# Shaping a nanobody against toxin RelG

The nanobody covers a surface of toxin RelG where β-strands lie beside helices. Its CDR1 and CDR2 loops meet the helices and a neighbouring strand, while CDR3 reaches across the sheet toward acidic and polar side chains.

Target sequence: MKVYQVALERNAQKTLKKMDPQQARIIMAWIKKNLVGTDDPRRHGKGLVANHSGEWRYRIGDYRLIADIQDETITILILEIGHRRDIYK

Starting nanobody: QVQLVESGGGMVQPGGSLRLSCAASGFDVETHLMSWVRRAPGKGPEWVSTISELGLFEYYADSVKGRFTISRDNAKNTLYLQMNSLKPEDTALYYCARLEFKKGRGARLSYWGQGTQVTVSS

All structures and effects here come from computational prediction, not measurement, and real binding may differ. Residues are numbered sequentially along each chain, without an antibody numbering scheme. Each variant carries replacements in the binder and is compared with the baseline, the best design so far.

## 1. Positions 59 and 104

Arginine goes in place of both Tyr59, which rests on target Gln5 and Val36, and Gly104, whose backbone hydrogen-bonds to target Asp68. Predicted affinity is about the same, and the baseline stays.

Arg59 finds no steady partner, Arg104 only grazes the target, and binder Phe57 leaves target Val6. The contacts do not explain why the lost packing costs so little.

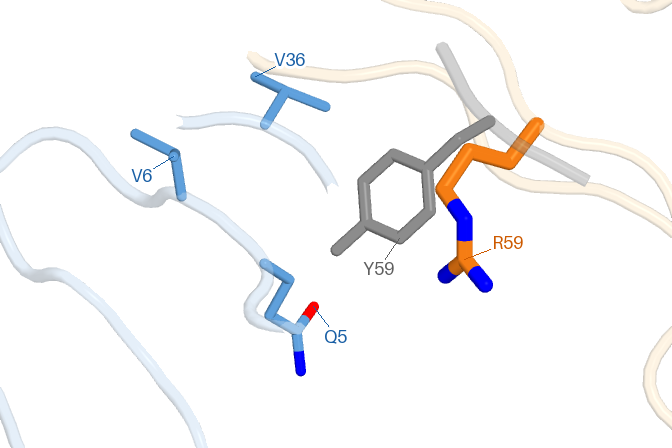
Arginine (orange) replaces Tyr59 (gray) beside target Gln5, Val6 and Val36 (blue). Dashes in these pictures mark polar contacts in a single prediction; some don't hold up in repeat predictions, and the text doesn't count them.

## 2. Positions 31 and 102

This variant has tryptophan in place of Thr31 and histidine in place of Lys102, whose backbones hydrogen-bond to target Gln13 and Gln70, respectively. Binding is expected to deteriorate, so neither is kept.

The binder cannot be placed reliably. Either ring might crowd a close backbone contact.

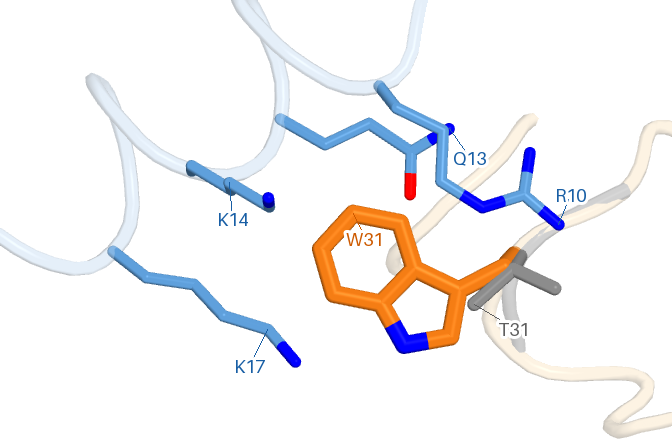
Tryptophan replaces Thr31, overlaid on the earlier pose near target Arg10, Gln13 and Lys17.

## 3. Positions 53 and 103

Tyrosine goes in place of Glu53, and valine in place of Lys103. The glutamate touches target Ala7, Leu8 and Gln13 and hydrogen-bonds to the Leu8 backbone; the lysine pairs with target Glu55 and lies against Leu79. With these replacements, the nanobody is predicted to bind worse, and the baseline stands.

The complex is uncertain, but valine cannot form a salt bridge, and tyrosine may be too large for its site.

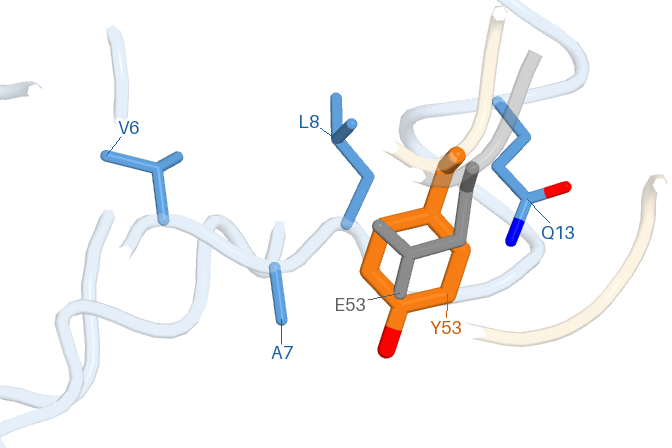
Tyrosine replaces Glu53, overlaid on the earlier pose near target Ala7, Leu8 and Gln13.

## 4. Positions 53 and 101

Tyrosine goes in place of both Glu53, the partner of target Leu8, and Phe101, which sits on target Ala7, Thr75 and Leu77. The modelled interaction weakens, and both are dropped.

No dependable pose emerges. Tyr53 is common to this loss and the previous one, although a hydroxyl at 101 could also be costly to bury.

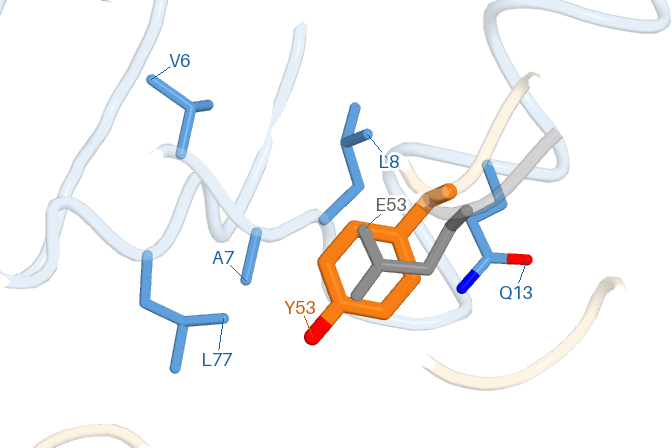
Tyrosine replaces Glu53, overlaid on the earlier pose near target Leu8, Gln13 and Leu77.

## 5. Positions 31, 53 and 106

Here glutamate is in place of Thr31, glutamine in place of Glu53 and proline in place of Gly106. The first two original residues hydrogen-bond to target Gln13 and Leu8, respectively, while the glycine skims target Gln70 and Thr73. The prediction is a comparable binder, leaving the baseline unchanged.

Glu31 adds a salt bridge to target Arg10, Gln53 keeps the bond to Leu8, and Pro106 remains peripheral. An exposed salt bridge may gain little because water already solvates both charges well.

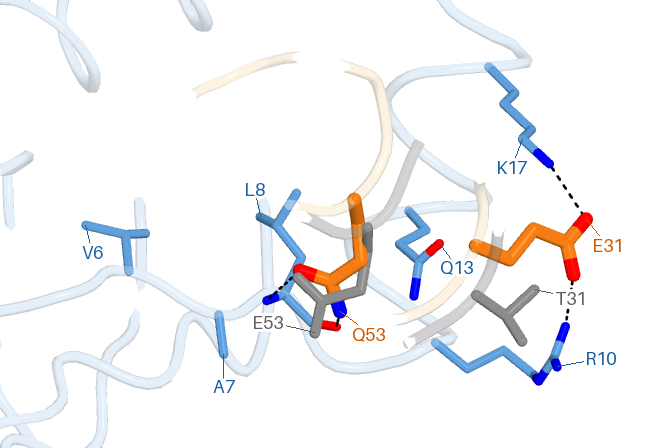
Glutamine replaces Glu53 and glutamate replaces Thr31 near target Leu8, Arg10 and Gln13.

## 6. Positions 57 and 103

Tyrosine goes in place of Phe57, which contacts target Val6, Ile31, Lys32 and Val36, and arginine in place of Lys103, the partner of target Glu55 and Leu79. Computed affinity rises, and this becomes the baseline.

Tyr57 gives up target Ile31, which binder Leu56 picks up, and hydrogen-bonds to the backbone of target Val6. Arg103 retains the salt bridge and packing. The added hydrogen bond or arginine's broader charged group could explain the gain.

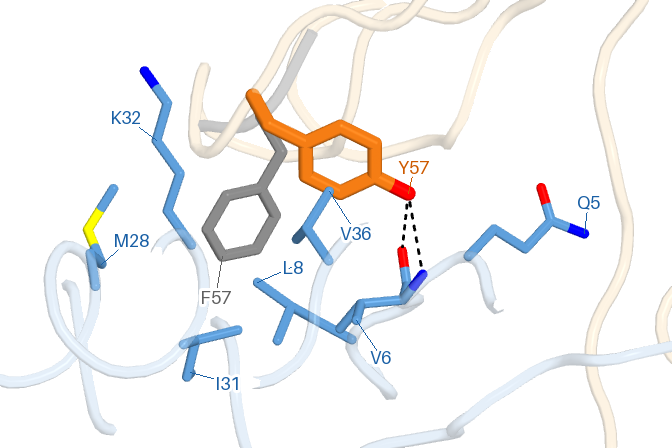
Tyrosine replaces Phe57 among target Val6, Ile31, Lys32 and Val36.

## 7. Positions 32, 53 and 103

Glutamine goes in place of His32, which has no steady target contact, alanine in place of Glu53, bonded to target Leu8, and tryptophan in place of Arg103, paired with target Glu55. Binding is expected to deteriorate sharply, and none is kept.

The pose is unreliable, but removing both a side-chain hydrogen bond and a salt bridge is a plausible cause.

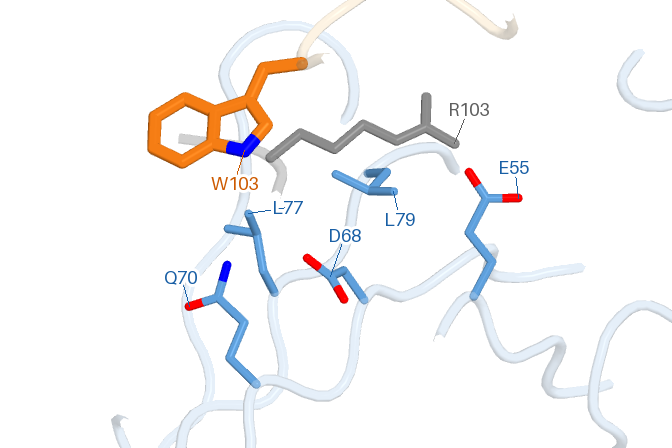
Tryptophan replaces Arg103 near target Glu55, Asp68 and Leu79.

## 8. Positions 54 and 102

This variant has methionine in place of Leu54, currently against target Gln13 and Leu16, and isoleucine in place of Lys102, whose backbone bonds to target Gln70. The nanobody is predicted to bind better, and both carry forward.

Met54 also reaches target Lys17, Ile102 preserves the backbone bond, and binder Phe101 gains target Thr73. Flexible methionine may fit the helix more closely, though its contribution is not isolated.

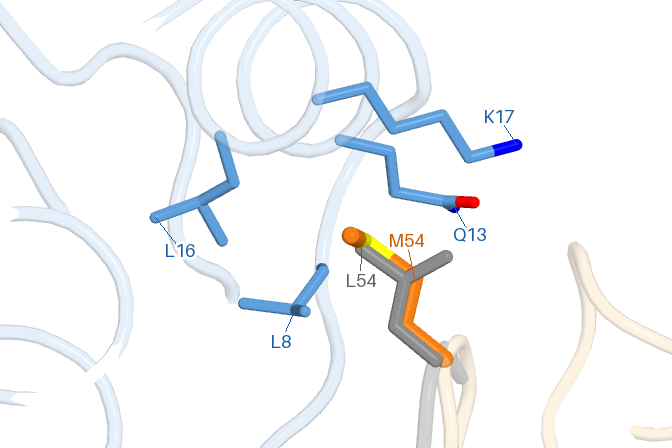
Methionine replaces Leu54 beside target Gln13, Leu16 and Lys17.

## 9. Positions 103 and 108

Glycine goes in place of Arg103, which engages target Glu55 and Leu79, and lysine in place of Arg108, which brushes target Gln5 and Thr73. The modelled interaction is greatly weakened, so the baseline holds.

There is no trustworthy pose, but losing the entire side chain at 103 seems likelier to matter than the conservative exchange at 108.

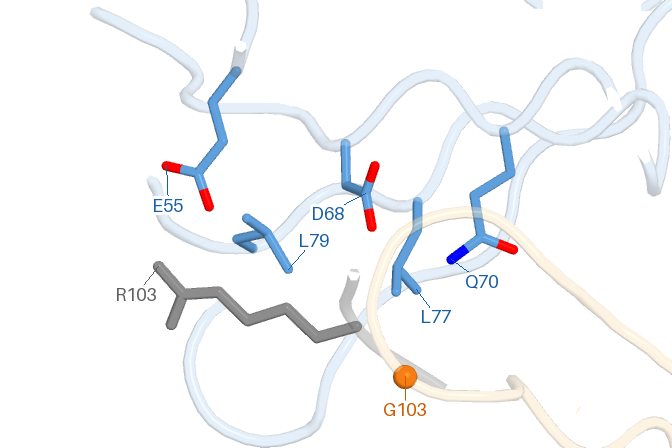
Glycine replaces Arg103, overlaid on the earlier pose near target Glu55 and Leu79.

## 10. Positions 29 and 55

Phenylalanine goes in place of Val29 and aspartate in place of Gly55; neither original residue steadily touches the target. The prediction is a much poorer binder, which is set aside.

The placement is too uncertain for contacts to explain this. Either replacement might distort a binding loop.

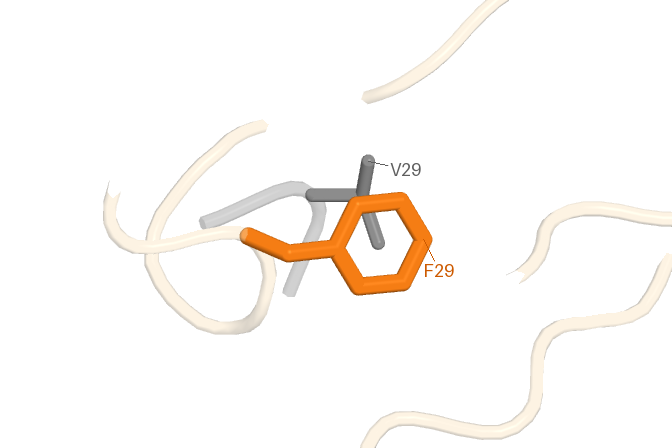
Phenylalanine replaces Val29, with no target residue close enough to draw.

## 11. Positions 33 and 57

Phenylalanine goes in place of Leu33, which touches target Ala7, and arginine in place of Tyr57, which bonds to target Val6 and leans on Val36. Predicted affinity falls steeply, and neither is retained.

With the pose unresolved, one can only infer that arginine suits the valine patch poorly or that phenylalanine crowds the strand.

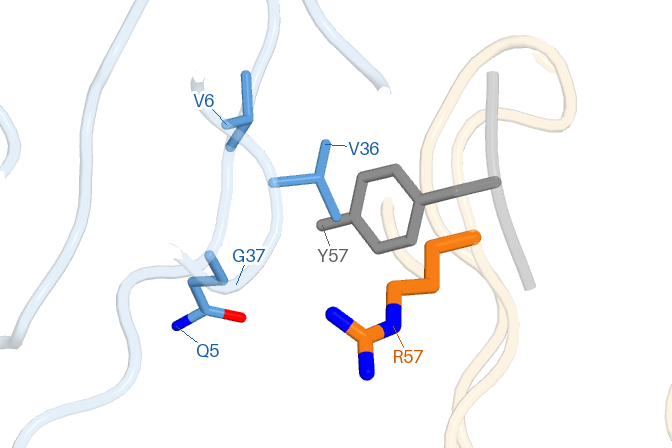
Arginine replaces Tyr57 near target Gln5, Val6 and Val36.

## 12. Positions 53, 106 and 110

Glutamine goes in place of Glu53, bonded to target Leu8, serine in place of Gly106, which grazes target Glu72 and Thr73, and isoleucine in place of Ser110, which lacks steady target contact. Binding is expected to improve, and all three enter the baseline.

Gln53 keeps glutamate's contacts, Ile110 finds no partner, and Ser106 hydrogen-bonds to target Glu72, while binder Phe101 releases target Thr73. The serine hydroxyl offers the most visible explanation, but the others may contribute.

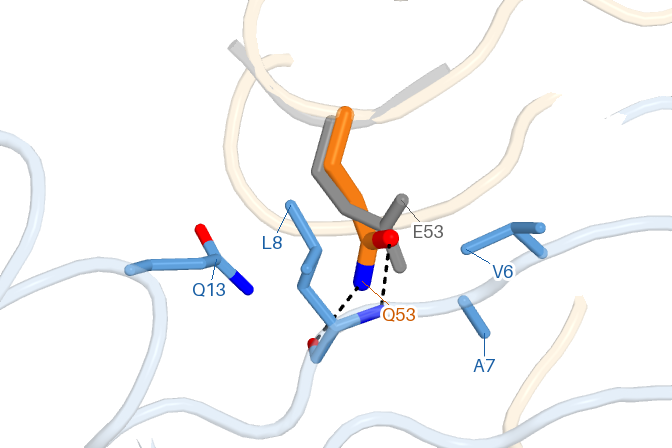
Glutamine replaces Glu53 beside target Ala7, Leu8 and Gln13.

## 13. Positions 57 and 102

Arginine goes in place of Tyr57, which lies on target Val6 and Val36, and methionine in place of Ile102, backbone-bonded to target Gln70. The nanobody is predicted to bind far worse, so the baseline remains.

The binding geometry is undetermined. Arg57 now accompanies large losses alongside different replacements, making it the likelier cause.

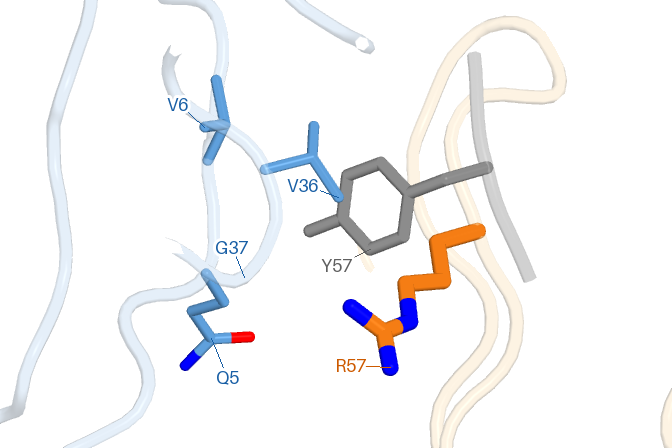
Arginine replaces Tyr57 near target Val6, Val36 and Gly37.

## 14. Positions 33 and 103

This variant has isoleucine in place of Leu33, now touching target Gln5 and Ala7, and proline in place of Arg103, the partner of target Glu55 and Leu79. The computed interaction weakens greatly, and both are discarded.

Ile33 keeps only Ala7, and Pro103 has no steady contact. Binder Ile102 and Arg105 lose their backbone bonds to target Gln70, and Ser106 its bond to target Glu72. Proline may reshape CDR3 as well as removing its salt bridge.

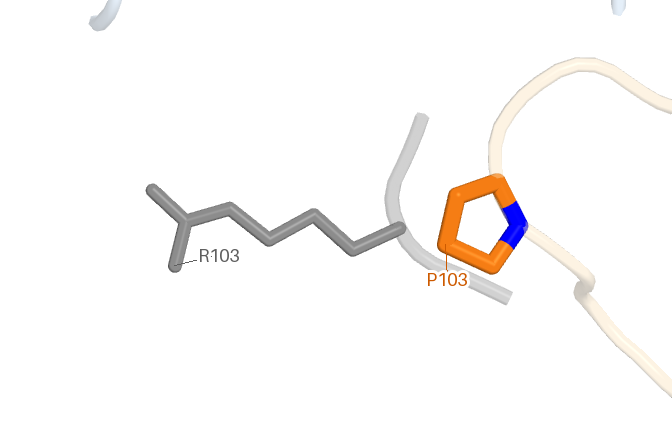
Proline replaces Arg103, with the old binder overlaid on the new pose and no target residue close enough to draw.

## 15. Positions 31, 33 and 103

Valine goes in place of Thr31, backbone-bonded to target Gln13, isoleucine in place of Leu33, against target Gln5 and Ala7, and serine in place of Arg103, paired with target Glu55. The prediction is a much weaker binder, and the baseline stays.

Val31 adds packing against target Arg10 and Gln13, but Ile33 again loses Gln5 and Ser103 disengages. CDR3 backbone bonds from Ile102 and Gly104 disappear, suggesting that the long basic side chain helps position its neighbours.

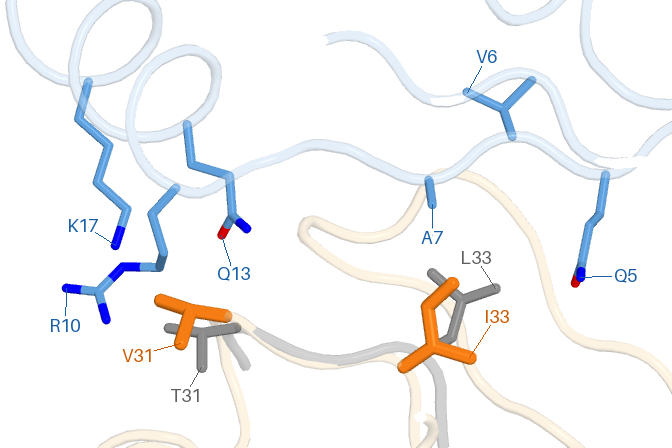
Valine replaces Thr31 and isoleucine replaces Leu33 near target Ala7, Arg10 and Gln13.

## 16. Positions 55 and 59

Aspartate goes in place of Gly55, which has no steady partner, and phenylalanine in place of Tyr59, which touches target Gln5 and Val36 and now bonds to the Gly37 backbone. Predicted affinity increases, giving a new baseline.

Phe59 keeps the packing without the hydrogen bond, and Asp55 makes no steady contact, so the contacts leave the gain unexplained. Aspartate's acceptance here points toward Phe29 as the problem in variant 10.

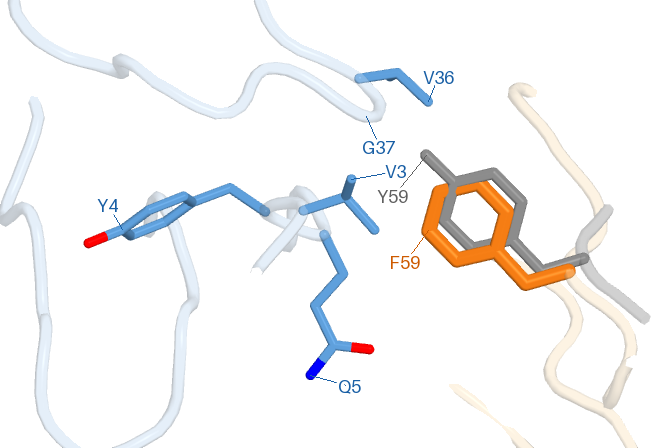
Phenylalanine replaces Tyr59 beside target Gln5, Val36 and Gly37.

## 17. Positions 103 and 106

Glycine goes in place of Arg103, paired with target Glu55, and isoleucine in place of Ser106, bonded to target Glu72. Binding is expected to deteriorate severely, and neither carries forward.

Ile106 engages target Gln70 and Thr75, and binder Arg105 pairs with target Asp68. However, Gly103 has no steady contact and Ile102 loses its backbone bond. The new contacts apparently cannot compensate for losing Arg103.

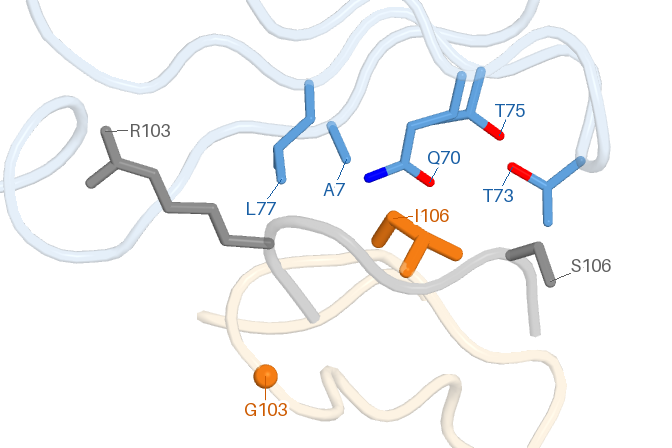
Isoleucine replaces Ser106 and glycine replaces Arg103, with the old binder overlaid on the new pose near target Gln70 and Thr75.

## 18. Positions 54 and 59

Glycine goes in place of Met54, which spans target Gln13, Leu16, Lys17 and Met28, and tyrosine in place of Phe59, against target Gln5 and Val36. The nanobody is predicted to bind worse, and the baseline holds.

Tyr59 bonds to the backbones of target Tyr4 and Gly37 but leaves Val36. Gly54 makes no steady contact, and Ser106 loses its bond to target Glu72. Lost helix packing is a likely cause, though restoring tyrosine may also cost something.

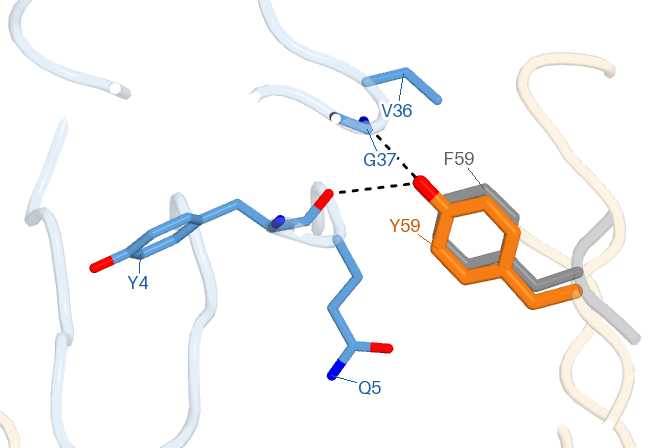
Tyrosine replaces Phe59 near target Tyr4, Gln5, Val36 and Gly37.

## What RelG wants from a binder

The best design is variant 16, predicted to bind far better than the start. It carries Gln53, Met54, Asp55, Tyr57, Phe59, Ile102, Arg103, Ser106 and Ile110.

Final sequence: QVQLVESGGGMVQPGGSLRLSCAASGFDVETHLMSWVRRAPGKGPEWVSTISQMDLYEFYADSVKGRFTISRDNAKNTLYLQMNSLKPEDTALYYCARLEFIRGRSARLIYWGQGTQVTVSS

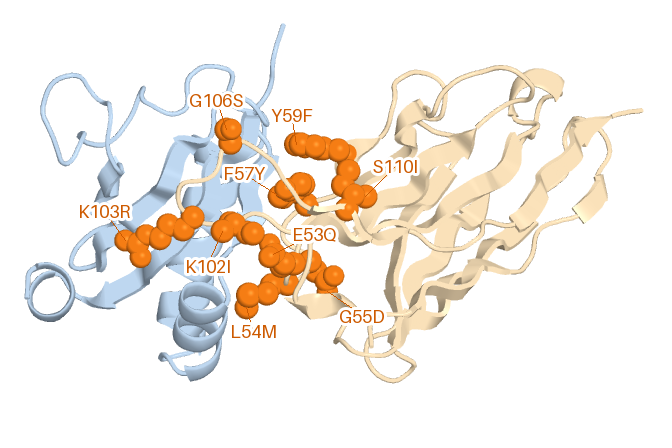
The final complex shows the target in pale blue and the binder in pale orange, with changed side chains as orange spheres.

In CDR2, the predictions favor glutamine or glutamate at 53 to bond with the backbone of target Leu8, and a flexible hydrophobic residue at 54 against the helices. They favor aromatic rings at 57 and 59 around target Val36, with tyrosine at 57 also bonding to the backbone of target Val6.

In CDR3, they favor a long, positive side chain at 103 that reaches target Glu55 and covers Leu79, apparently supporting the loop's backbone bonds to target Asp68 and Gln70. Serine at 106 suits target Glu72. The best design also retains Phe101 and Leu33 against target Ala7, Leu56 against target Met28, and Glu30 paired with target Lys17.

Because the replacements come in combinations, individual preferences remain inferences. The predictions argue most consistently against uncharged residues at 103, arginine at 57 and tyrosine at 53, and more tentatively against glycine at 54 or added bulk at 29.